A tryptophan on a short loop, next to a strand surface rich in glutamates, marks this site on a DUF1579 domain-containing protein from Amycolatopsis. The binder is an antibody Fv.

Target sequence: MDTRLIGYWSDQEVHPGSPEYTELGFRADGSGWMYWASWSTEFVVHRFGWHLPAPGMLIGRLHLTVGGEWSMDGGDVTHLAEYREEVDTVVELGWAIGPGPELTLDRPLDDALGGRRFRPVEEGGTDPTPAGA

Starting Fv: VH: QVQLLQSGAELVRPGSSVKISCKASGYTNKYSKNHWVKQRPGQGLEWIGQIRPATGRTHYNGNFRDKATLTADKSSSTAYMHLSSLTSEDSAVYFCARDNLGLGSFEYWGQGTLVTVSA VL: DIQMTQSPASLSVSVGETVTITCRASENIGNVLIWYQQKQGKSPQLLVYAADILEDGVPSRFSGSGSGTQYSLKINSLQSEDFGSYYCQHQSRSSSTFGAGTKLEIK

Computed backbone of the complex, before any changes:
């Protein structure tokens, strides 16, 4: 299994000043998550299983979506879920890691939200879903 | 590309009610919200309220809380606004719009529905 | 609720001039500020979002700016197709507020 994808990724440094923010987590056990949030205080989290069936190909199987609104009080961010939906959606993506390093997806994991170019981050992924998702 | 098609003009009497529809066609962002906006002749835009079709959750401008009721039918991709107890002050063009979820902007607008309340 | 104060209410100008329309929020709105153009008898059309990002297809003579409570839309070298009404808007999670509008008329 190509281990270069394993880790935590964010598009914040790729698009400084963007009104949208996307994080990806790929775990060694084949689980992962995507977190998207915006200045309009919306957020969406996807939980997925993933595997690499061929070089440069990524299969994601989404099994949980949580979304709603976030707020900030005294520097603390709170997520208020509006919906939680168990799903079974398969997404097939091309991926590559180039100089930087920079992860590029040939399409967003969720076309409705965007997020295609990412830089690695060491820690601080946000996953507002309930434990066990 | 999304198109929003609103129901046709309404000519009604004071004290009656109307229900305006807004049907979305084309690809729609499943997370986004429908909005309704009032514009009286020669006047500006006034936000009425919003609904997220996926959940049915609504929020209203306080000035419209006793006037407007928003609903959505997810299976037909149609949002509705019911206006009650109509007066001459309710004569206006009513627009539906669909937001850009991440950016807050109203990216798609319907063509407007003229409501005329005449004694 | 957030109040949006837009000025001027109307403006009479000639083709080729530069126009600035302002919008003041009653509190810091964090650049969640949108501009629309509406031509008579038509639906509004998005010009600018996030205070300074142009919608695709909008001519580069339009620009948005501002932060905090003060925002502006600038039209450089006005063209005949730019006459109409302009609205600022702030969108929050539970509400939306438009400015009163600016009518831009040919002198």
């Amino acid at each position: 299994m190509d281990t270069r994808l394993i880790g935590y990724w964010s598009d914040q440094e790729v698009h400084p000043g963007s009104p949208e923010y996307t994080e990806l987590g790929f775990r060694a056990d084949g689980s992962g998550w995507m977190y998207w949030a915006s200045w309009s205080t919306e957020f969406v989290v996807h939980r997925f299983g993933w595997h690499l069936p061929a070089p440069g190909m990524l299969i994601g199987r989404l099994h949980l979506t949580v979304g709603g609104e976030w707020s900030m009080d005294g520097g603390d961010v709170t997520h208020l879920a509006e919906y939680r939906e168990e799903v079974d959606t398969v997404v097939e993506l091309g991926w590559a890691i180039g100089p930087g390093p920079e992860l590029t997806l040939d399409r967003p994991l969720d076309d409705a939200l965007g997020g295609r170019r990412f830089r690695p981050v060491e820690e601080g992924g946000t996953d507002p879903t309930p434990a066990g998702a | 590309q999304v198109q929003l098609l609103q129901s046709g003009a309404e000519l009604v009497r004071p004290g009656s009610s109307v229900k305006i529809s807004c049907k979305a066609s084309g690809y729609t962002n499943k997370y986004s919200k429908n909005h309704w906006v009032k514009q009286r002749p020669g006047q500006g835009l006034e936000w009425i309220g919003q609904i997220r079709p996926a959940t049915g959750r609504t929020h209203y401008n306080g000035n419209f809380r006793d006037k407007a009721t928003l609903t959505a039918d997810k299976s037909s991709s149609t949002a509705y606004m019911h206006l009650s107890s109509l007066t001459s002050e309710d004569s206006a063009v009513y627009f539906c719009a669909r937001d850009n979820l991440g950016l807050g902007s109203f990216e798609y607008w319907g063509q407007g529905t003229l409501v005329t309340v005449s004694a | 609720d957030i109040q949006m104060t837009q000025s001027p209410a109307s403006l009479s100008v000639s083709v080729g001039e530069t126009v600035t329309i302002t919008c003041r929020a009653s509190e810091n709105i964090g650049n969640v500020l949108i501009w629309y153009q509406q031509k008579q008898g038509k639906s509004p059309q998005l010009l600018v979002y996030a205070a300074d990002i142009l919608e695709d297809g909008v001519p580069s003579r339009f620009s948005g700016s501002g932060s905090g409570t003060q925002y502006s839309l600038k039209i450089n070298s006005l063209q005949s197709e730019d006459f109409g009404s302009y609205y600022c808007q702030h969108q929050s999670r539970s509400s939306s507020t438009f400015g009163a509008g600016t009518k831009l008329e040919i002198k």

All structures and binding changes here come from computation, and none has been checked by experiment. H: and L: mark the antibody's heavy and light chains, each numbered sequentially, and unprefixed residues belong to the target.

At the start, the loop tryptophan, Trp39, lies against L:Asn31, L:Val32 and L:Ala50. H:Tyr31 sits among Val44, Tyr83, Ala112 and Leu113 and hydrogen-bonds to His46 and Asp110. H:Lys33 forms a salt bridge with Glu42, H:Arg52 with Glu42 and Glu82, and L:Arg93 with Glu69. This design is the first parent, and each variant is compared with the parent, the best design so far.

H:Leu101→Asn, in CDR-H3, leaves predicted binding about the same. Leucine rests on Trp36 and Glu42 and makes a backbone hydrogen bond to Ser40, whereas the polar asparagine only grazes Trp36 and Ala112. Elsewhere, H:Lys30 gains a salt bridge to Glu85 and H:Asn29 loses its bond to the Ala112 backbone. Leucine's packing seems dispensable, but the parent stays.

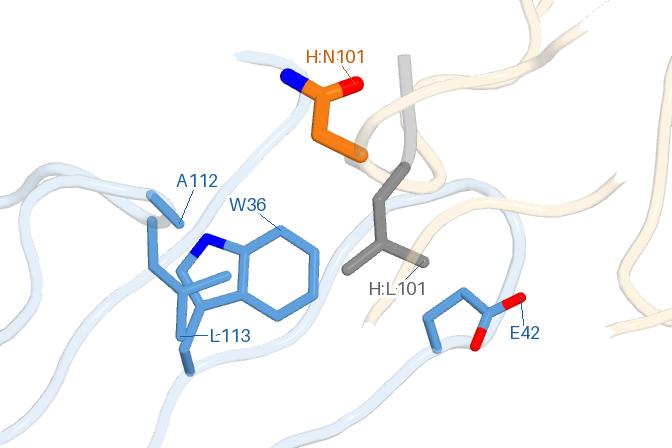
H:Leu101→Asn beside Trp36, Glu42, Ala112 and Leu113, with the old side chain gray, the new one orange and target residues blue. The close-ups each come from a single predicted structure, whose polar contacts are dashed; a bond that most other predictions lack is treated as absent in the text.

With H:Tyr31→Arg in CDR-H1 and H:Arg52→Thr and H:Thr55→Gly in CDR-H2, the model finds the Fv far less likely to bind. It cannot place the variant reliably, so the new contacts are unknown. The mutations remove the buried-looking aromatic ring, the salt bridges from H:Arg52 and the threonine's hydrogen bond to Glu82. Any of these could matter, and all three are dropped.

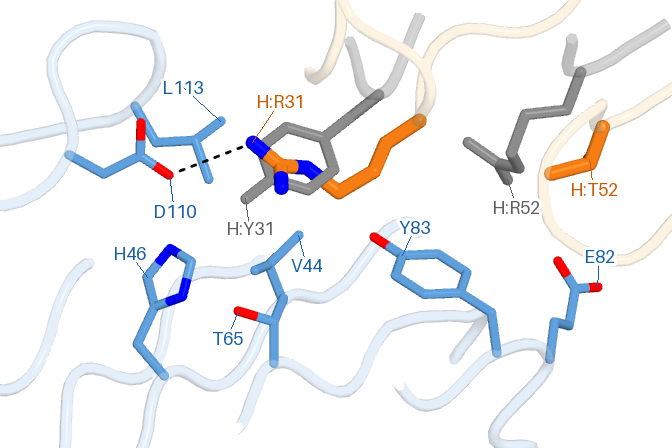
H:Tyr31→Arg and H:Arg52→Thr, with Val44, His46, Glu82, Tyr83 and Asp110.

H:Ala54→Leu in CDR-H2, together with H:Gly102→Arg and H:Gly104→Ser in CDR-H3, is predicted to stabilize the complex. Leucine reaches Tyr83, which alanine does not. Glycine 102 of the heavy chain offers only a backbone bond to Ser38, while arginine pairs with Glu20, lies along Trp36, Ala112 and Leu113, and bonds to the Leu113 backbone. Serine turns a faint contact with Ser40 into a hydrogen bond. Each larger side chain finds a suitable partner, so the credit is shared. This variant becomes the parent.

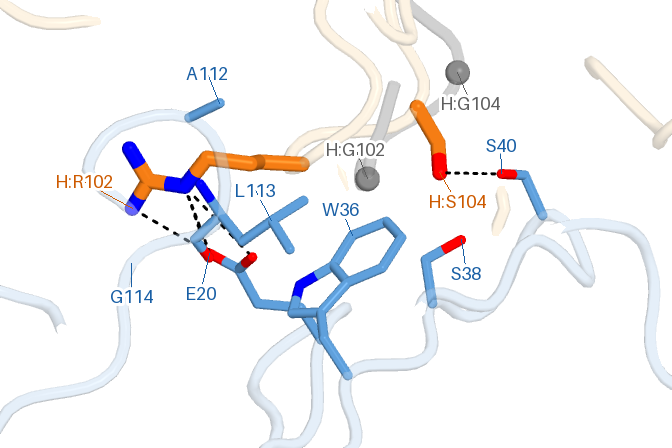
H:Gly102→Arg and H:Gly104→Ser, with Glu20, Trp36, Ser38, Ser40 and Leu113.

After H:Arg57→Pro in CDR-H2, H:Leu101→Thr and H:Arg102→Lys, the modelled interface deteriorates. Proline keeps the contact with Glu82, and threonine keeps Trp36 but loses Glu42. Lysine, despite its charge, holds none of arginine's contacts, suggesting that the reach and flat guanidinium group matter too. H:Leu54 also leaves Tyr83 and H:Thr55 loses its bond to Glu82, so the cause is not isolated. The parent is retained.

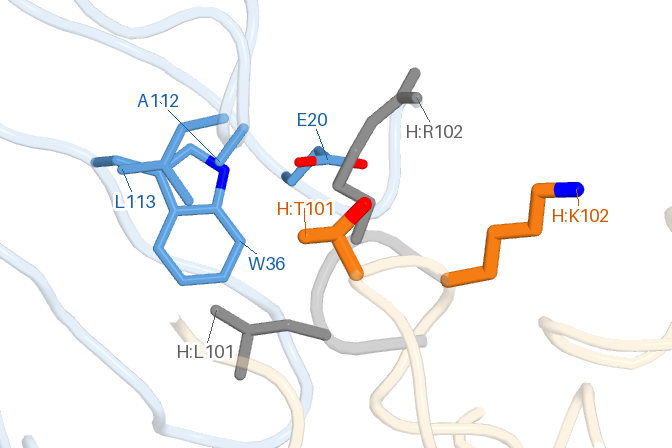
H:Arg102→Lys and H:Leu101→Thr near Glu20, Trp36, Ala112 and Leu113, with the old binder laid onto the new pose.

H:Leu101→Pro alone is expected to enhance affinity. Proline stays against Trp36 but gives up Glu42, and neighbouring H:Arg102 loses its Trp36 contact and its bond to the Leu113 backbone. The contacts therefore do not explain the gain. Proline restricts the backbone and may help hold CDR-H3 in a suitable shape. It is carried forward.

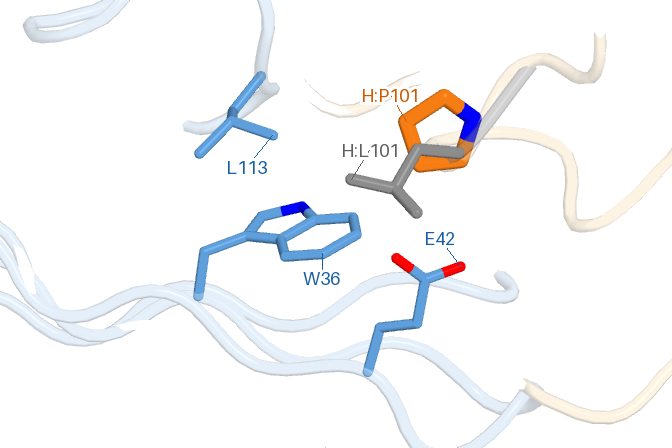
H:Leu101→Pro, with Trp36, Glu42 and Leu113.

The combination of H:Leu54→Phe, H:Arg102→Ala and, in CDR-L3, L:Arg93→Lys is predicted to destabilize the complex severely. Phenylalanine still meets Tyr83. Alanine touches Glu20 but has no charge to pair with it, and loses Leu113 and Gly114. Lysine retains the Glu69 salt bridge but loses Glu82, Glu42 and a backbone bond to Ser40. Weaker pairing with this acidic surface is a plausible cause, and the parent stands.

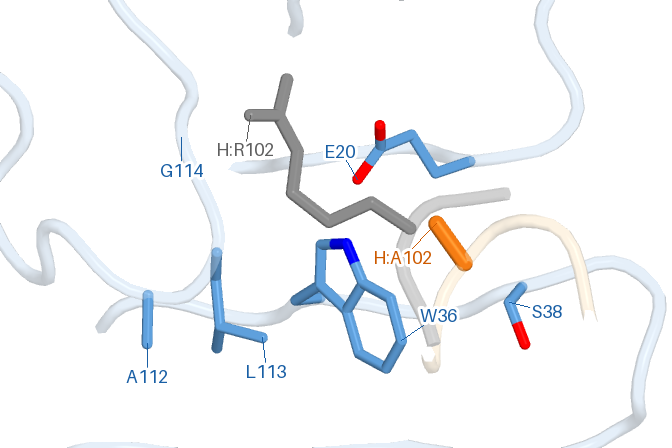
H:Arg102→Ala, with Glu20, Trp36, Leu113 and Gly114.

L:Ile53→Phe, in CDR-L2, makes no appreciable difference to the modelled interface. Isoleucine skims Gly17 and Pro19, and the larger ring settles against Gly17, while H:Arg52 loses some packing with Glu82. Extra bulk at this edge seems to offer little, so isoleucine stays.

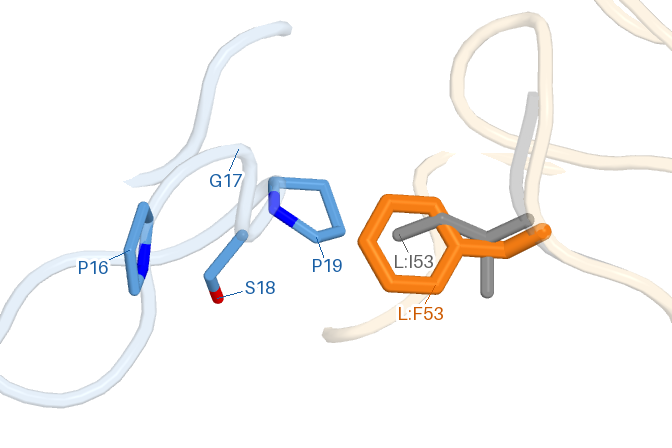
L:Ile53→Phe beside Pro16, Gly17, Ser18 and Pro19.

L:Gln91→Gly, in CDR-L3, is expected to reduce affinity sharply. Glutamine only brushes Ser40 and glycine makes no lasting contact, a loss too small to account for the result. The side chain may support the surrounding loops, or glycine may make CDR-L3 too flexible. The mutation is discarded.

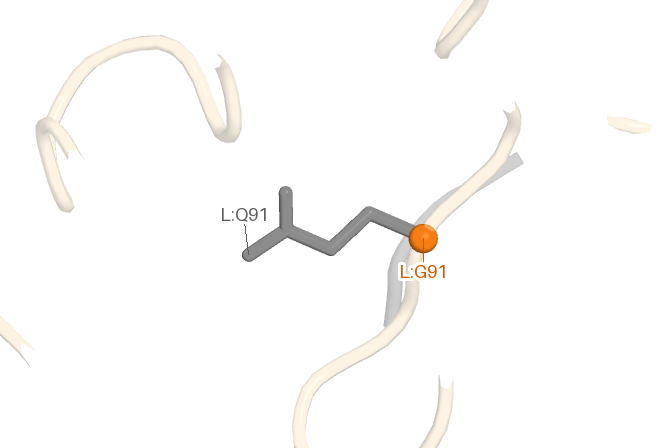
L:Gln91→Gly, with no target residue near enough to be drawn.

With H:Asn29→Asp in CDR-H1, L:Gly30→Pro in CDR-L1 and L:Ser92→Phe in CDR-L3, the Fv is about as likely to bind as its parent, by the model. Aspartate stays on Ala112 but loses the backbone hydrogen bond. Proline and phenylalanine both add nonpolar contact with Trp39, where the old residues make little or none, and H:His59 gains a bond to Glu69. Gains and losses may cancel, and nothing is carried forward.

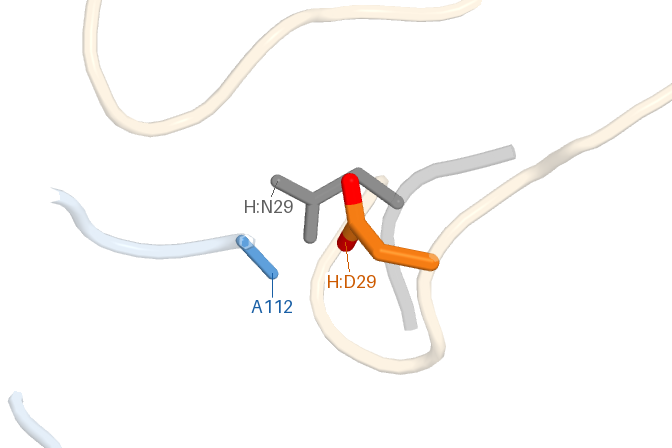
H:Asn29→Asp next to Ala112.

H:Pro101→Gly, H:Ser104→Tyr and L:Arg93→Phe together leave expected affinity essentially unchanged. Glycine nearly loses Trp36. Tyrosine trades serine's bonds to Ser40 for packing on that residue and a hydrogen bond to Glu42. Phenylalanine gives up the salt bridges but spreads across Glu42, Gly68, Glu69 and Glu82. Aromatic contact may be compensating for the lost charge and rigidity. The parent remains.

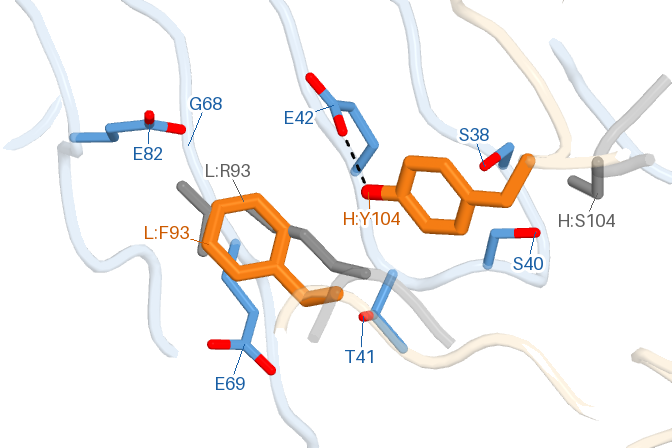
L:Arg93→Phe and H:Ser104→Tyr, with Ser40, Glu42, Gly68, Glu69 and Glu82.

The variant carrying H:Ser104→Asn, L:Gly30→Ser and L:Ile53→Val is less likely to bind, by the model. Asparagine bonds to the Ser40 side chain but not to its backbone, whereas serine does both. The new light-chain serine is as marginal to Trp39 as glycine, and the shorter valine withdraws from Gly17 and Pro19. L:Tyr49 also slips off Pro19. These small losses may add up, and the variant is set aside.

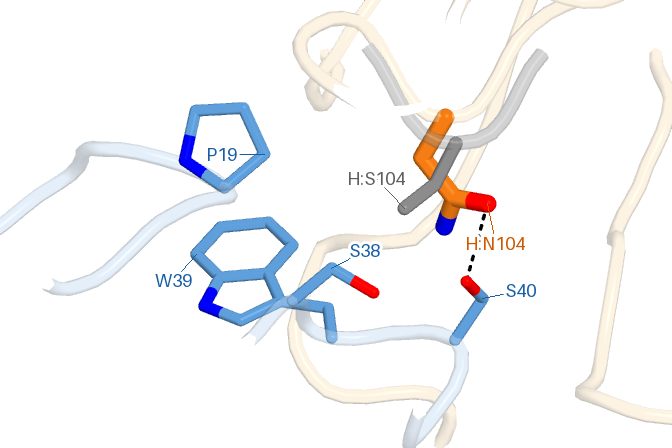
H:Ser104→Asn, with Pro19, Ser38, Trp39 and Ser40.

H:Tyr31→Glu, H:Arg52→Tyr and H:Arg102→Phe are predicted to destabilize the complex greatly. No dependable binding arrangement emerges. Glutamate would put a negative charge among nonpolar residues and near Asp110, while neither aromatic can replace arginine's salt bridges, to Glu42 and Glu82 from H:52 or to Glu20 from H:102. Their separate effects are unknown, and the parent is kept.

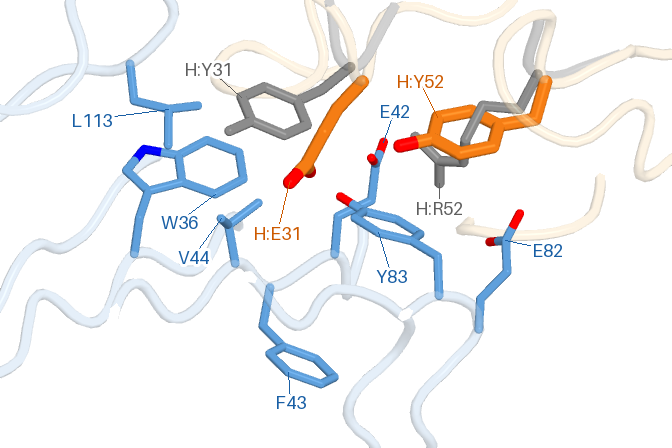
H:Tyr31→Glu and H:Arg52→Tyr near Glu42, Val44, Glu82, Tyr83 and Leu113, with the variant laid onto the earlier design's pose.

For H:Asn29→Ser, H:Ser104→Asn and L:Arg93→Gln, the modelled interface deteriorates. Serine loses the backbone bond to Ala112 and most of the contact. Asparagine here bonds to Ser38 and to both the side chain and backbone of Ser40, so missing bonds at H:104 cannot be blamed. Glutamine keeps arginine's packing but replaces its salt bridges with a hydrogen bond to Glu82. H:Tyr31 also loses Tyr83. No single cause stands out, and none of the three is kept.

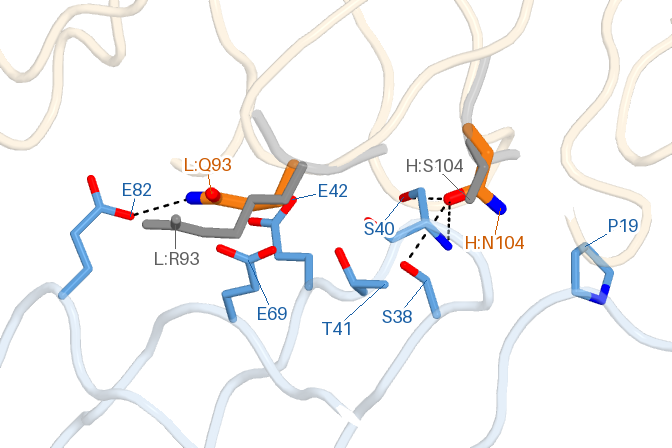
L:Arg93→Gln and H:Ser104→Asn, with Ser38, Ser40, Glu42, Glu69 and Glu82.

Predicted stability holds level with H:Tyr27→Phe in CDR-H1, H:Thr55→Pro and L:Arg93→Asn. Phenylalanine drops tyrosine's slight contact with Asp111 and Ala112, and proline keeps Tyr83 but loses Glu82. Asparagine forfeits the salt bridges yet hydrogen-bonds to Glu82 and, through its backbone, to Ser40 and Thr41, while L:Ser94 picks up Glu69. Positive charge at L:93 again appears replaceable. The parent is unchanged.

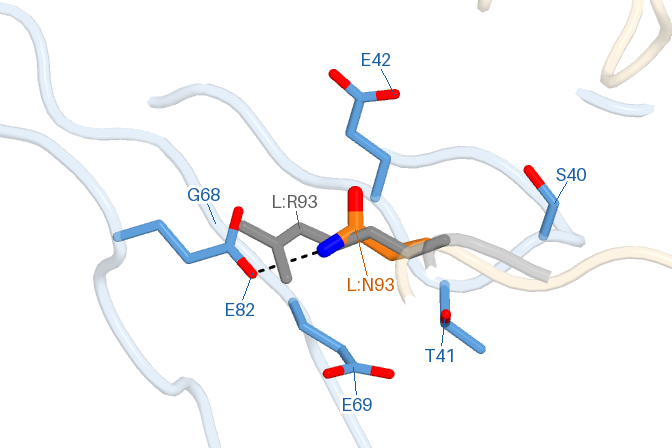
L:Arg93→Asn, with Ser40, Thr41, Glu42, Glu69 and Glu82.

L:Asn31→Lys in CDR-L1, with L:Gln91→Tyr and L:Ser92→Ile, is expected to enhance affinity. Lysine lies against Trp39 as asparagine does. Tyrosine makes firm contact with Ser40, which glutamine only brushes, and isoleucine lightly meets Trp39, Ser40 and Thr41. Nearby, the L:Arg93 backbone bonds to Thr41 and L:Ser94 to Glu69. CDR-L3 seems to fit the target loop more closely, though no one mutation can claim the gain. All three enter the parent.

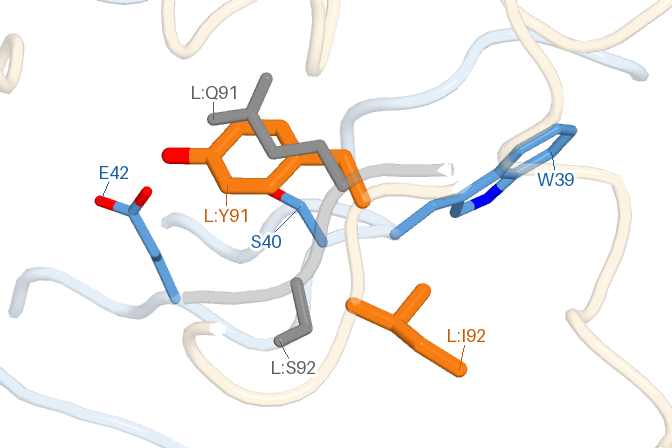
L:Gln91→Tyr and L:Ser92→Ile, with Trp39, Ser40 and Glu42.

H:Lys30→Arg in CDR-H1, H:Leu54→Arg and L:Tyr91→Ser make the Fv less likely to bind, by the model. The salt bridge from H:30 moves from Glu85 to Asp110, and the arginine at H:54 takes over Glu85 while staying on Tyr83. Serine, however, scarcely reaches Ser40. H:Tyr31 loses Tyr83, H:Pro101 loses Trp36 and H:Ser104 loses its bond to the Ser40 backbone. The added charge pairing apparently fails to offset the looser fit, and the parent stays.

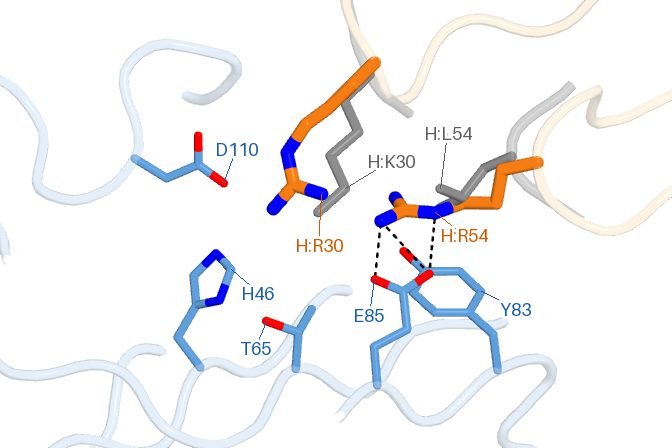
H:Lys30→Arg and H:Leu54→Arg, with His46, Tyr83, Glu85 and Asp110.

The best design overall carries H:Ala54→Leu, H:Leu101→Pro, H:Gly102→Arg, H:Gly104→Ser, L:Asn31→Lys, L:Gln91→Tyr and L:Ser92→Ile. It is far more likely to bind than the starting Fv, by the model, and its interface is predicted with confidence.

Final Fv: VH: QVQLLQSGAELVRPGSSVKISCKASGYTNKYSKNHWVKQRPGQGLEWIGQIRPLTGRTHYNGNFRDKATLTADKSSSTAYMHLSSLTSEDSAVYFCARDNPRLSSFEYWGQGTLVTVSA VL: DIQMTQSPASLSVSVGETVTITCRASENIGKVLIWYQQKQGKSPQLLVYAADILEDGVPSRFSGSGSGTQYSLKINSLQSEDFGSYYCQHYIRSSSTFGAGTKLEIK

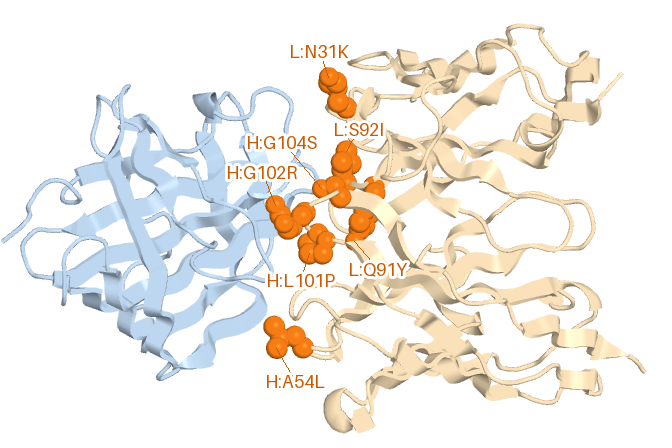
The whole final complex, with the target pale blue, the binder pale orange and side chains that differ from the start as orange spheres.

For this target, the predictions favor a heavy chain that combines an aromatic anchor with well-placed positive charges. H:Tyr31 supplies a ring for Val44, Tyr83, Ala112 and Leu113 and a hydroxyl for polar partners such as Asp110. H:Arg52 and H:Lys33 meet Glu42, H:Arg52 also meets Glu82, and H:Arg102 reaches Glu20. Variants replacing both H:Tyr31 and H:Arg52 fare very poorly, and every variant replacing H:Arg102 falls behind, although none of these residues is replaced alone.

Around that core, the predictions favor proline at H:101 against Trp36, leucine at H:54 against Tyr83 and serine at H:104 for bonding to Ser40. On the light chain, they favor keeping Trp39 covered by L:31, L:32 and L:50, and a substantial side chain such as tyrosine at L:91. L:93 is more permissive, accepting phenylalanine or asparagine in combination with other mutations. The clearest single change to avoid is glycine at L:91, and asparagine at H:104 appears only in variants predicted to bind less well. Extra contacts or charges are not enough in themselves, and appear to help only when the existing fit is preserved.